Mutations in a nanobody directed at a Caballeronia universal stress protein

The starting design is a 124-residue nanobody (VHH), modelled against a helix and a neighbouring strand of a universal stress protein family protein from Caballeronia. The target sequence may cover only one domain. All structures and outcomes below are computed predictions, and none has been checked by experiment. Residues are numbered sequentially along each chain, not by an antibody scheme.

Target: MRCIVVAYNGSECALGAALFAKHMAQQRGARLHILTVARVPAVGFDACMNEIMEQRIAHWEQALSVLKARLPDTQDTIRLSLRTGDPWREIVDYAAEHGAGEIVVGCRRYWLGRWPASHVVRRVVAHARCAVTVVPKPGRAFTATHGHAVA

Starting design: QVQLVESGGGLVQAGGSLRLSCAASRRTSSVESMAWFRQAPGKEREFVAKIQLDIGLETYGDSVKGRFTISRDKGKNTVYLQMDSLKPEDTAVYYCAAALNLEGYANLSNYDYWGQGTQVTVSS

Modelled complex:
């Protein structure tokens, strides 16, 4: 059974997306991969890059420990992964590498902030080679496959 | 005190696969994570992969992501490195490392115990 990949960035919307993806994986008998990407700055202070990344990795390791405690996994079917890089690219690459059938992402838009604040979601939808389900807060999920929305 | 023993190294053709194992003398609450590093001749020791033992969180170096998989036997003192799509550039001595009470990543000083290493050779 093809796995499901959910992107997790620590937000309430991302937690909701992770819970949604967990139920989806259970219904399909699929494994769930929870992926977090520690962002590498596009332009940065090169002399301190290693220290910056060590600090960002440590931050996400702590956040993911908290998340794991909040997600019951009695069947040990959840896989946790932390990558460094550009979030949308790492999400798409990870899903392709693992043959994922679906990518699940949360929506961080506020009611009045519907402007394109979620660069990552837009790029994932545009570049994914599998279905992408967007889970808004609150609201119903939207599914897109290769640029086609499936709801 | 924790003693680490690597096994599974050897000679393999490019494109092939190999699985390394690292057994810790005991698994206690004081060992938080285990990792693999590698050192090719004339190069510095390089981070390969890490797993946090309690939650199973996996982290990979850029040169191996997508090809290597770190895993653990839940409830046992063993971690593994499955190495797929091997390249001659993966030729190195592979070291197992363990961190006590501290989260580590690529920084060697964050790891308290080290194995003796196992040789992996990938022929072209």
């Amino acid at each position: 059974m093809r796995c499901i990949v959910v992107a997790y960035n620590g937000s309430e919307c991302a937690l909701g997306a992770a819970l949604f993806a967990k139920h989806m994986a259970q219904q399909r008998g699929a494994r769930l991969h929870i992926l977090t990407v520690a962002r590498v700055p596009a332009v940065g202070f090169d002399a301190c890059m290693n220290e910056i990344m060590e600090q960002r990795i440590a931050h996400w390791e702590q956040a993911l420990s908290v998340l794991k405690a909040r997600l019951p996994d009695t069947q040990d079917t959840i896989r946790l992964s932390l990558r460094t890089g550009d979030p949308w690219r790492e999400i798409v690459d990870y899903a392709a590498e693992h043959g994922a059938g679906e990518i699940v992402v949360g929506c961080r838009r506020y009611w009045l902030g519907r402007w394109p604040a979620s660069h990552v979601v837009r790029r994932v939808v545009a570049h994914a080679r599998c279905a992408v389900t967007v889970v808004p807060k609150p609201g119903r999920a939207f599914t897109a496959t290769h640029g086609h929305a499936v709801a | 005190q924790v003693q680490l023993v690597e096994s599974g190294g050897g000679l393999v053709q490019a494109g092939g696969s190999l699985r390394l194992s690292c057994a810790a003398s005991r698994r206690t609450s004081s060992v938080e994570s285990m990792a693999w590093f590698r050192q090719a001749p004339g190069k510095e020791r390089e981070f390969v992969a890490k797993i946090q033992l309690d939650i199973g969180l996996e982290t990979y170096g850029d040169s191996v992501k997508g090809r290597f998989t770190i895993s653990r036997d839940k409830g046992k003192n063993t971690v593994y490195l499955q190495m797929d799509s091997l390249k001659p550039e993966d030729t190195a001595v592979y070291y197992c490392a363990a961190a006590l009470n501290l989260e580590g990543y690529a920084n060697l000083s964050n790891y308290d115990y080290w194995g003796q290493g196992t040789q992996v050779t990938v022929s072209s």

In the nanobody's CDR2, K50 forms a salt bridge with target E61, and Q52 rests against the same glutamate. Binder I55 and L57 cover the surface where helix meets strand, while E58 pairs its backbone with the strand and its charge with target R79. CDR3 residues Y105, A106 and N107 gather around target E54. From the framework, K65 and K74 form salt bridges with target E90 and D76, respectively. Each design is made from, and compared with, the best so far, called the incumbent.

Design 1. K50→R replaces the CDR2 lysine that pairs with target E61. The mutation is predicted to impair binding severely, and the starting design remains the incumbent. No reliable placement on the target emerges. Arginine keeps the positive charge, so its longer reach and broader tip may be what the site cannot accommodate.

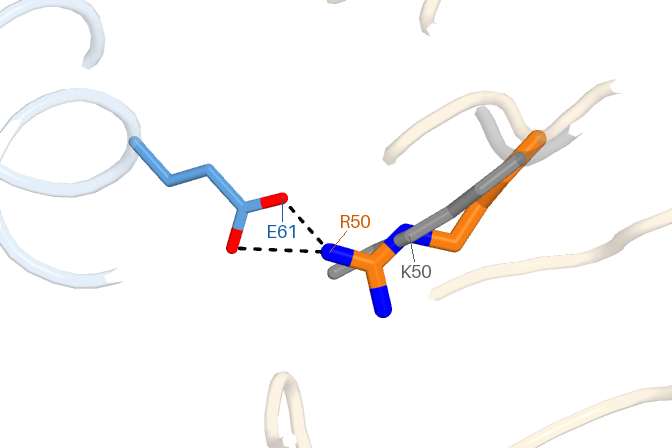
K50→R beside target E61, with the old side chain in gray, the new one in orange and target residues in blue, as in all close-ups. Only one of the repeated predictions is pictured each time, with dashes for its possible hydrogen bonds; the text counts only contacts that most of the models share.

Design 2. G56→S adds a side chain to a CDR2 glycine that only grazes target L80. Predicted binding falls sharply, and the mutation is dropped. The complex can no longer be modelled with confidence. So slight a contact does not explain the loss, but glycine allows backbone angles that other residues resist, and the loop may need them to position its neighbours.

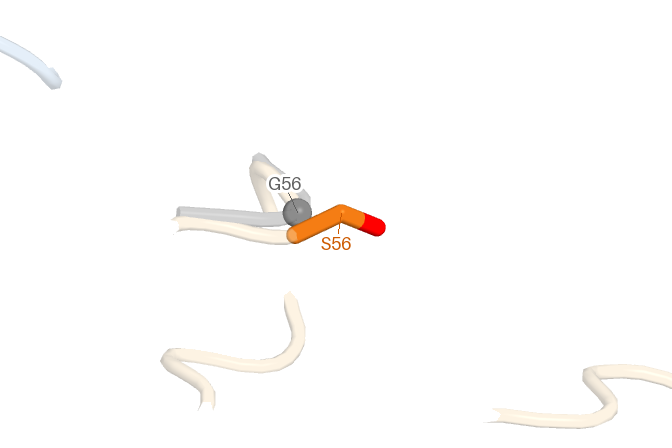
G56→S, with no target residue close enough to be drawn.

Design 3. E103→Y changes a CDR3 glutamate that has no consistent contact with the target. This is predicted to improve binding, and the design becomes the incumbent. The tyrosine lies against target A58, and binder N107 gains close contact with target E54. The ring may help, but so may the removal of a negative charge near a helix rich in glutamates.

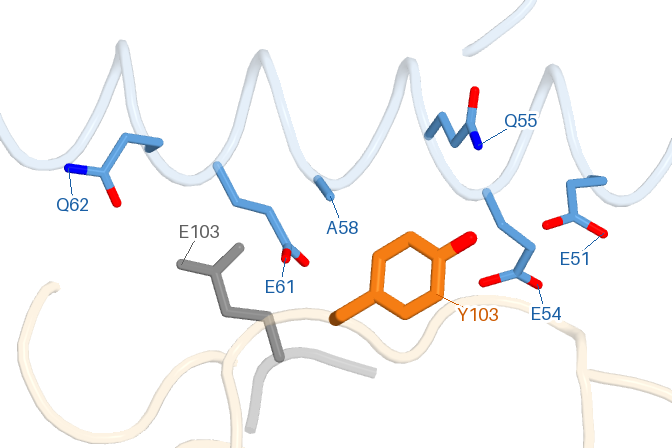
E103→Y with target E51, E54, Q55, A58, E61 and Q62.

Design 4. N107→D alters a CDR3 residue that leans on target E54 and reaches it through a backbone hydrogen bond. A large impairment of binding is predicted, so design 3 stands. The aspartate keeps the hydrogen bond but loses the packing. Because the two side chains are nearly the same shape, repulsion between the new carboxylate and E54 is the likely cause.

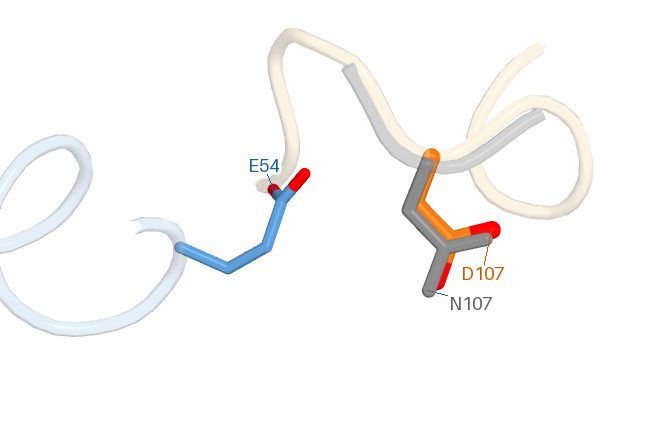
N107→D next to target E54.

Design 5. K50→H puts an imidazole ring in place of the lysine paired with target E61. Binding is predicted to be strongly impaired, and the incumbent is unchanged. The nanobody finds no dependable position. Histidine is shorter and mostly uncharged at neutral pH; together with design 1, this suggests that the site favors both the charge and the slender shape of lysine.

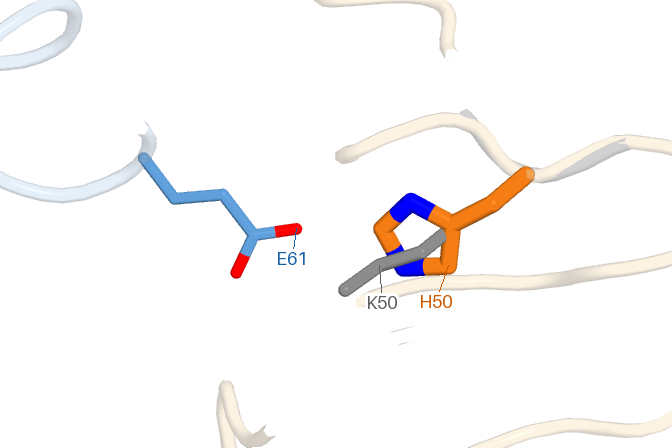
K50→H laid onto the earlier design's pose, with target E61.

Design 6. A106→Y enlarges a CDR3 residue whose contact is a backbone hydrogen bond to target E54. The mutation is predicted to impair binding and is not kept. The tyrosine preserves that bond and settles against target N50 and E54, but binder Q52 loses its contact with target E61, and binder N107 its packing against E54. The ring may gain its contacts by nudging the rest of the nanobody out of place.

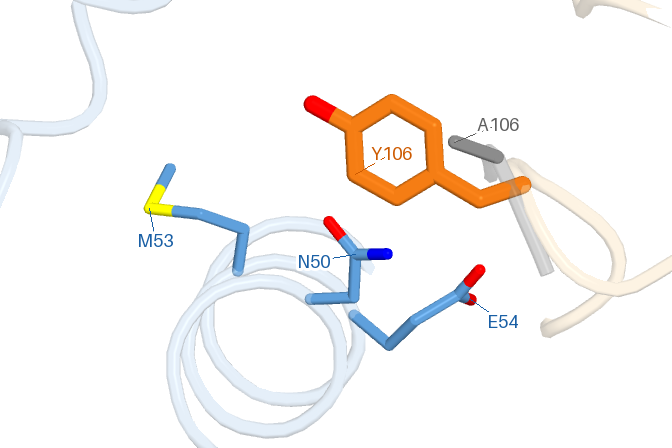
A106→Y with target N50, M53 and E54.

Design 7. Q52→R exchanges the CDR2 glutamine that rests against target E61. Predicted binding improves, and this design, which also carries Y103, takes over as the incumbent. The arginine stays against E61 and adds a salt bridge to its side chain and a hydrogen bond to its backbone. Binder Y103 leaves target A58, and binder N107 no longer presses on target E54. Better charge matching at E61 appears to outweigh these losses.

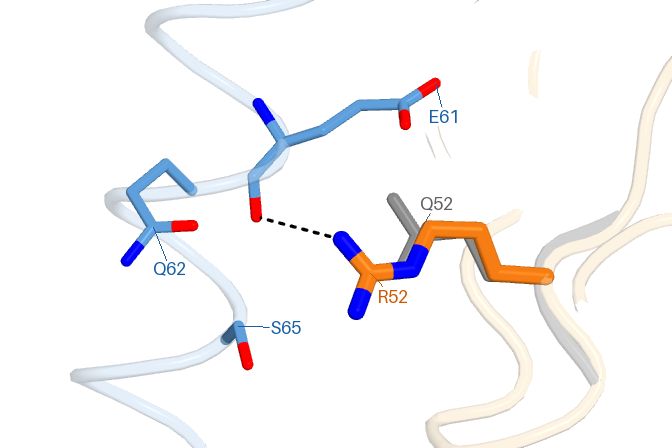
Q52→R with target E61, Q62 and S65.

Design 8. R52→D + Y105→L changes the arginine paired with target E61 and the CDR3 tyrosine that lies over target E54 and I57, with a backbone hydrogen bond to E54. The pair is predicted to impair binding greatly, leaving design 7 in place. No convincing complex results. Aspartate would face E61 with a like charge, and leucine would cover less of the helix, but their effects cannot be separated.

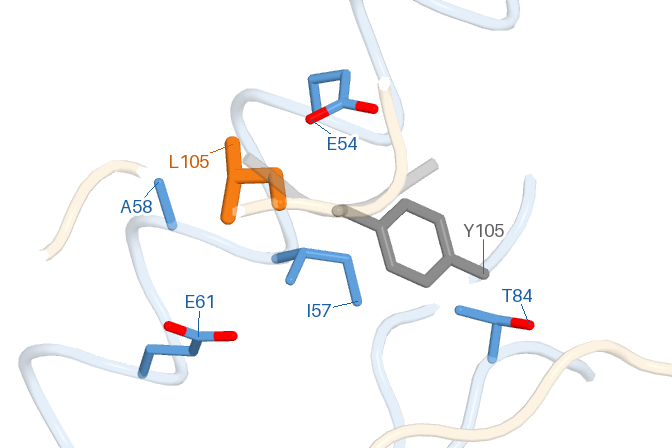
Y105→L laid onto the earlier design's pose, with target E54, I57, A58, E61 and T84.

Design 9. K50→H + T59→V replaces the lysine bridged to target E61 and a CDR2 threonine that lightly brushes target I57, E61 and L82. Binding is predicted to be impaired, and neither mutation is retained. The valine fits against L82, but the histidine hardly reaches E61, and binder A106 and N107 lose their backbone hydrogen bonds to target E54. The penalty is milder than in design 5. Either V59 or the R52 now present could be cushioning the loss of the lysine.

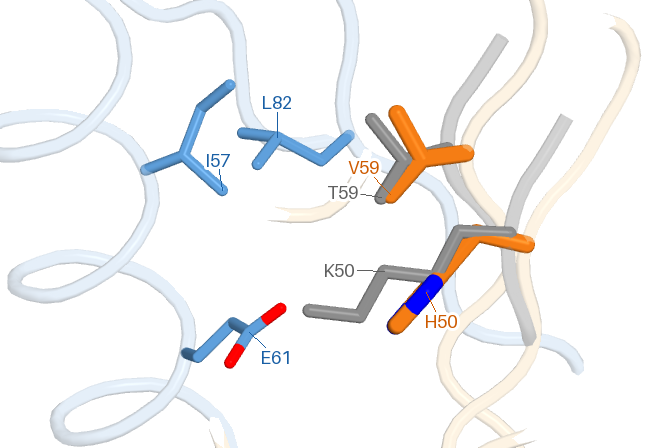
T59→V + K50→H with target I57, E61 and L82.

Design 10. E58→D + T59→G shortens adjacent CDR2 residues. The glutamate lies along target R79, forms a salt bridge with it and makes backbone hydrogen bonds with target L80 and L82; the threonine touches the target only lightly. The prediction is a steep loss of binding, and the incumbent stays. The aspartate keeps the bridge and backbone bonds and adds a hydrogen bond to target S81, but no longer lies along R79, while the glycine just skims L82. Binder L57, K74 and Y105 also lose contacts with target L82, D76 and E54, respectively. A shorter reach or a looser backbone could each have shifted the interface.

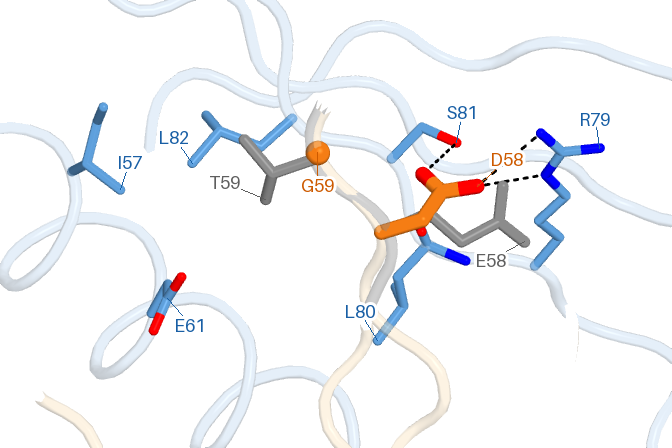
E58→D + T59→G with target I57, E61, R79, L80, S81 and L82.

Design 11. I55→Q changes a CDR2 isoleucine that sits against target S65, K68 and L80. It is predicted to impair binding heavily and is discarded. The position of the nanobody becomes uncertain. A polar, flexible glutamine is probably a poor cover for L80 and the nonpolar stem of K68.

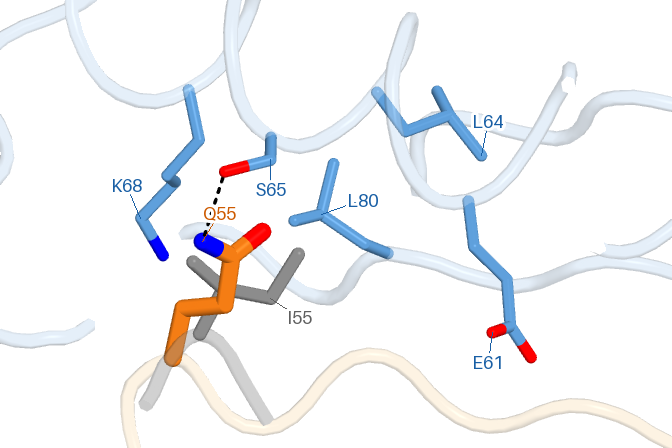
I55→Q with target E61, L64, S65, K68 and L80.

Design 12. L57→N + G104→Y replaces the CDR2 leucine nestled among target E61, L64, L80, S81 and L82, along with a CDR3 glycine at the fringe of target E54 and E61. Predicted binding is far weaker, so design 7 remains the incumbent. The model yields no trustworthy arrangement. Asparagine would bury an amide among leucines, and tyrosine might crowd the helix; either could be responsible.

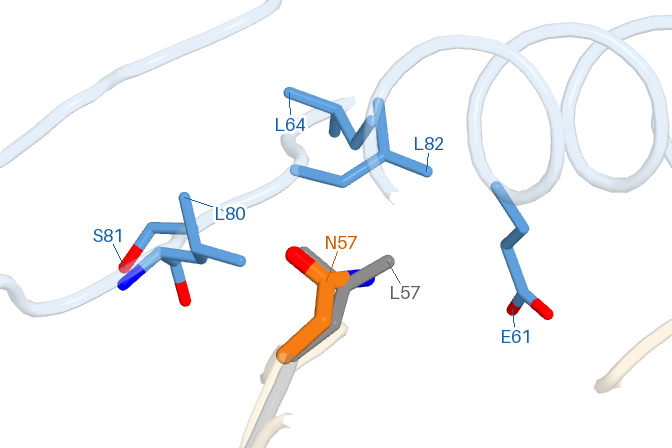
L57→N laid onto the earlier design's pose, with target E61, L64, L80, S81 and L82.

Design 13. E58→L swaps the glutamate that pairs with target R79 and the strand backbone for a nonpolar residue. A major impairment of binding is predicted, and the mutation is set aside. No well-defined complex is obtained. Leucine could in principle keep the backbone bonds, which suggests that the acidic side chain itself helps hold CDR2 on the strand.

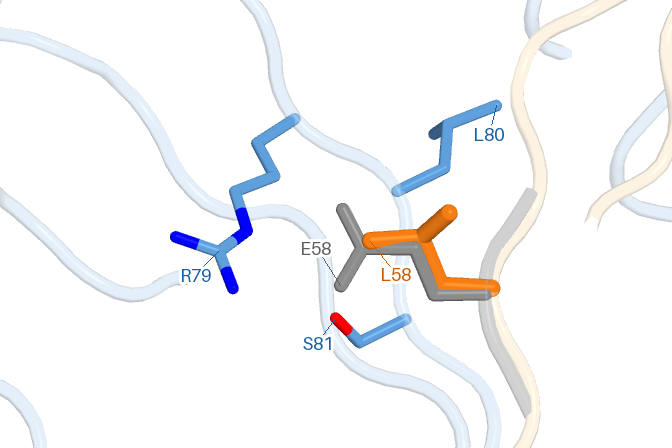
E58→L laid onto the earlier design's pose, with target R79, L80 and S81.

Design 14. G56→T + E58→G adds a side chain to the glycine near target L80 and removes the one paired with target R79. Binding is predicted to suffer badly, and the incumbent holds. The nanobody cannot be placed reliably. The result agrees with designs 2 and 13, although it does not show how much each mutation contributes.

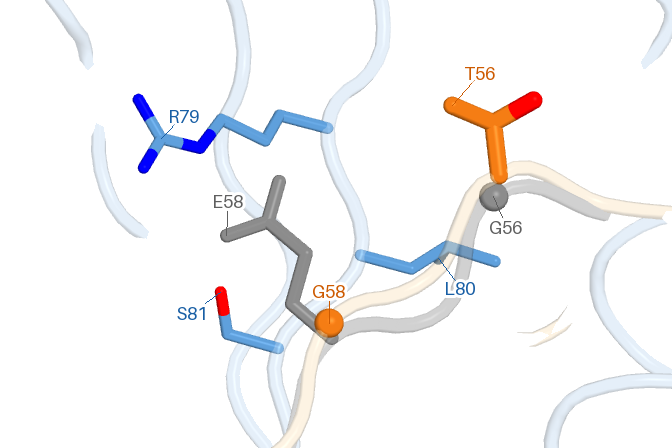
E58→G + G56→T laid onto the earlier design's pose, with target R79, L80 and S81.

Design 15. L57→I + Y103→Q changes the leucine that contacts target E61, L64 and L80 through L82, and the tyrosine that has had no lasting contact since design 7. The combination is predicted to improve binding and becomes the incumbent. The isoleucine keeps close contact with target E61, L64 and L80 but not S81 or L82, and the glutamine makes no steady contact. Binder N107 again rests on target E54 and binder N110 gains a hydrogen bond to it, while binder I55 leaves target K68. CDR3 may be better seated, but neither mutation can be credited alone.

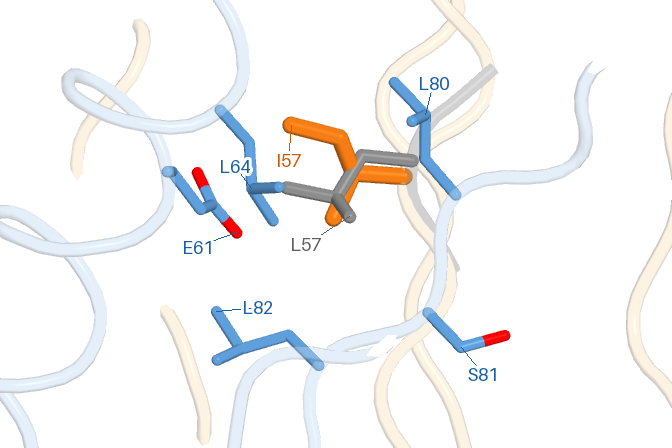
L57→I with target E61, L64, L80, S81 and L82.

Design 15 is the best overall. It differs from the start by Q52→R + L57→I + E103→Q, has a confidently modelled interface and is predicted to bind far better. In this model R52 still lies against target E61, although the salt bridge seen in design 7 is not evident.

Final design: QVQLVESGGGLVQAGGSLRLSCAASRRTSSVESMAWFRQAPGKEREFVAKIRLDIGIETYGDSVKGRFTISRDKGKNTVYLQMDSLKPEDTAVYYCAAALNLQGYANLSNYDYWGQGTQVTVSS

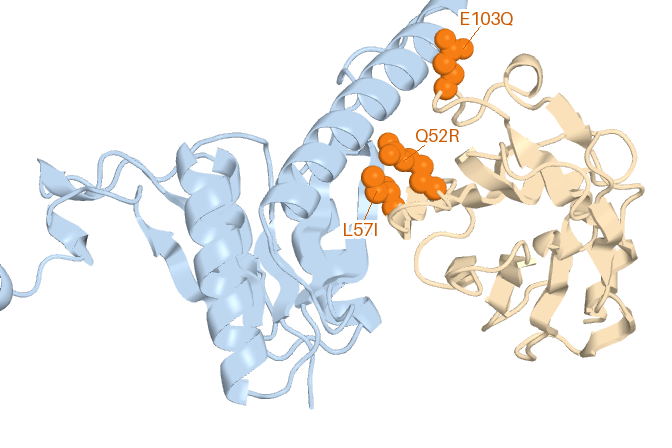
The final complex, with the target in pale blue, the binder in pale orange and the side chains that differ from the start as orange spheres.

For this target, the predictions favor a CDR2 that spans helix and strand. Target E61 is best met by lysine at binder position 50 and arginine at 52. The patch around target L64 and L80 suits branched nonpolar residues at binder 55 and 57, with glycine between them. Glutamate at binder 58 matches target R79 while its backbone pairs with the strand. In CDR3, the favored arrangement has Y105 over target M53, E54 and I57, a small residue at 106, and neutral residues at 103 and 107, with N107 and N110 hydrogen-bonding to target E54. Framework K65 and K74 keep their salt bridges to target E90 and D76, though neither is varied here. The predictions argue against acidic residues facing the helix glutamates, polar residues on the leucine patch, a bulky ring at binder 106, and even conservative replacements of K50 or G56.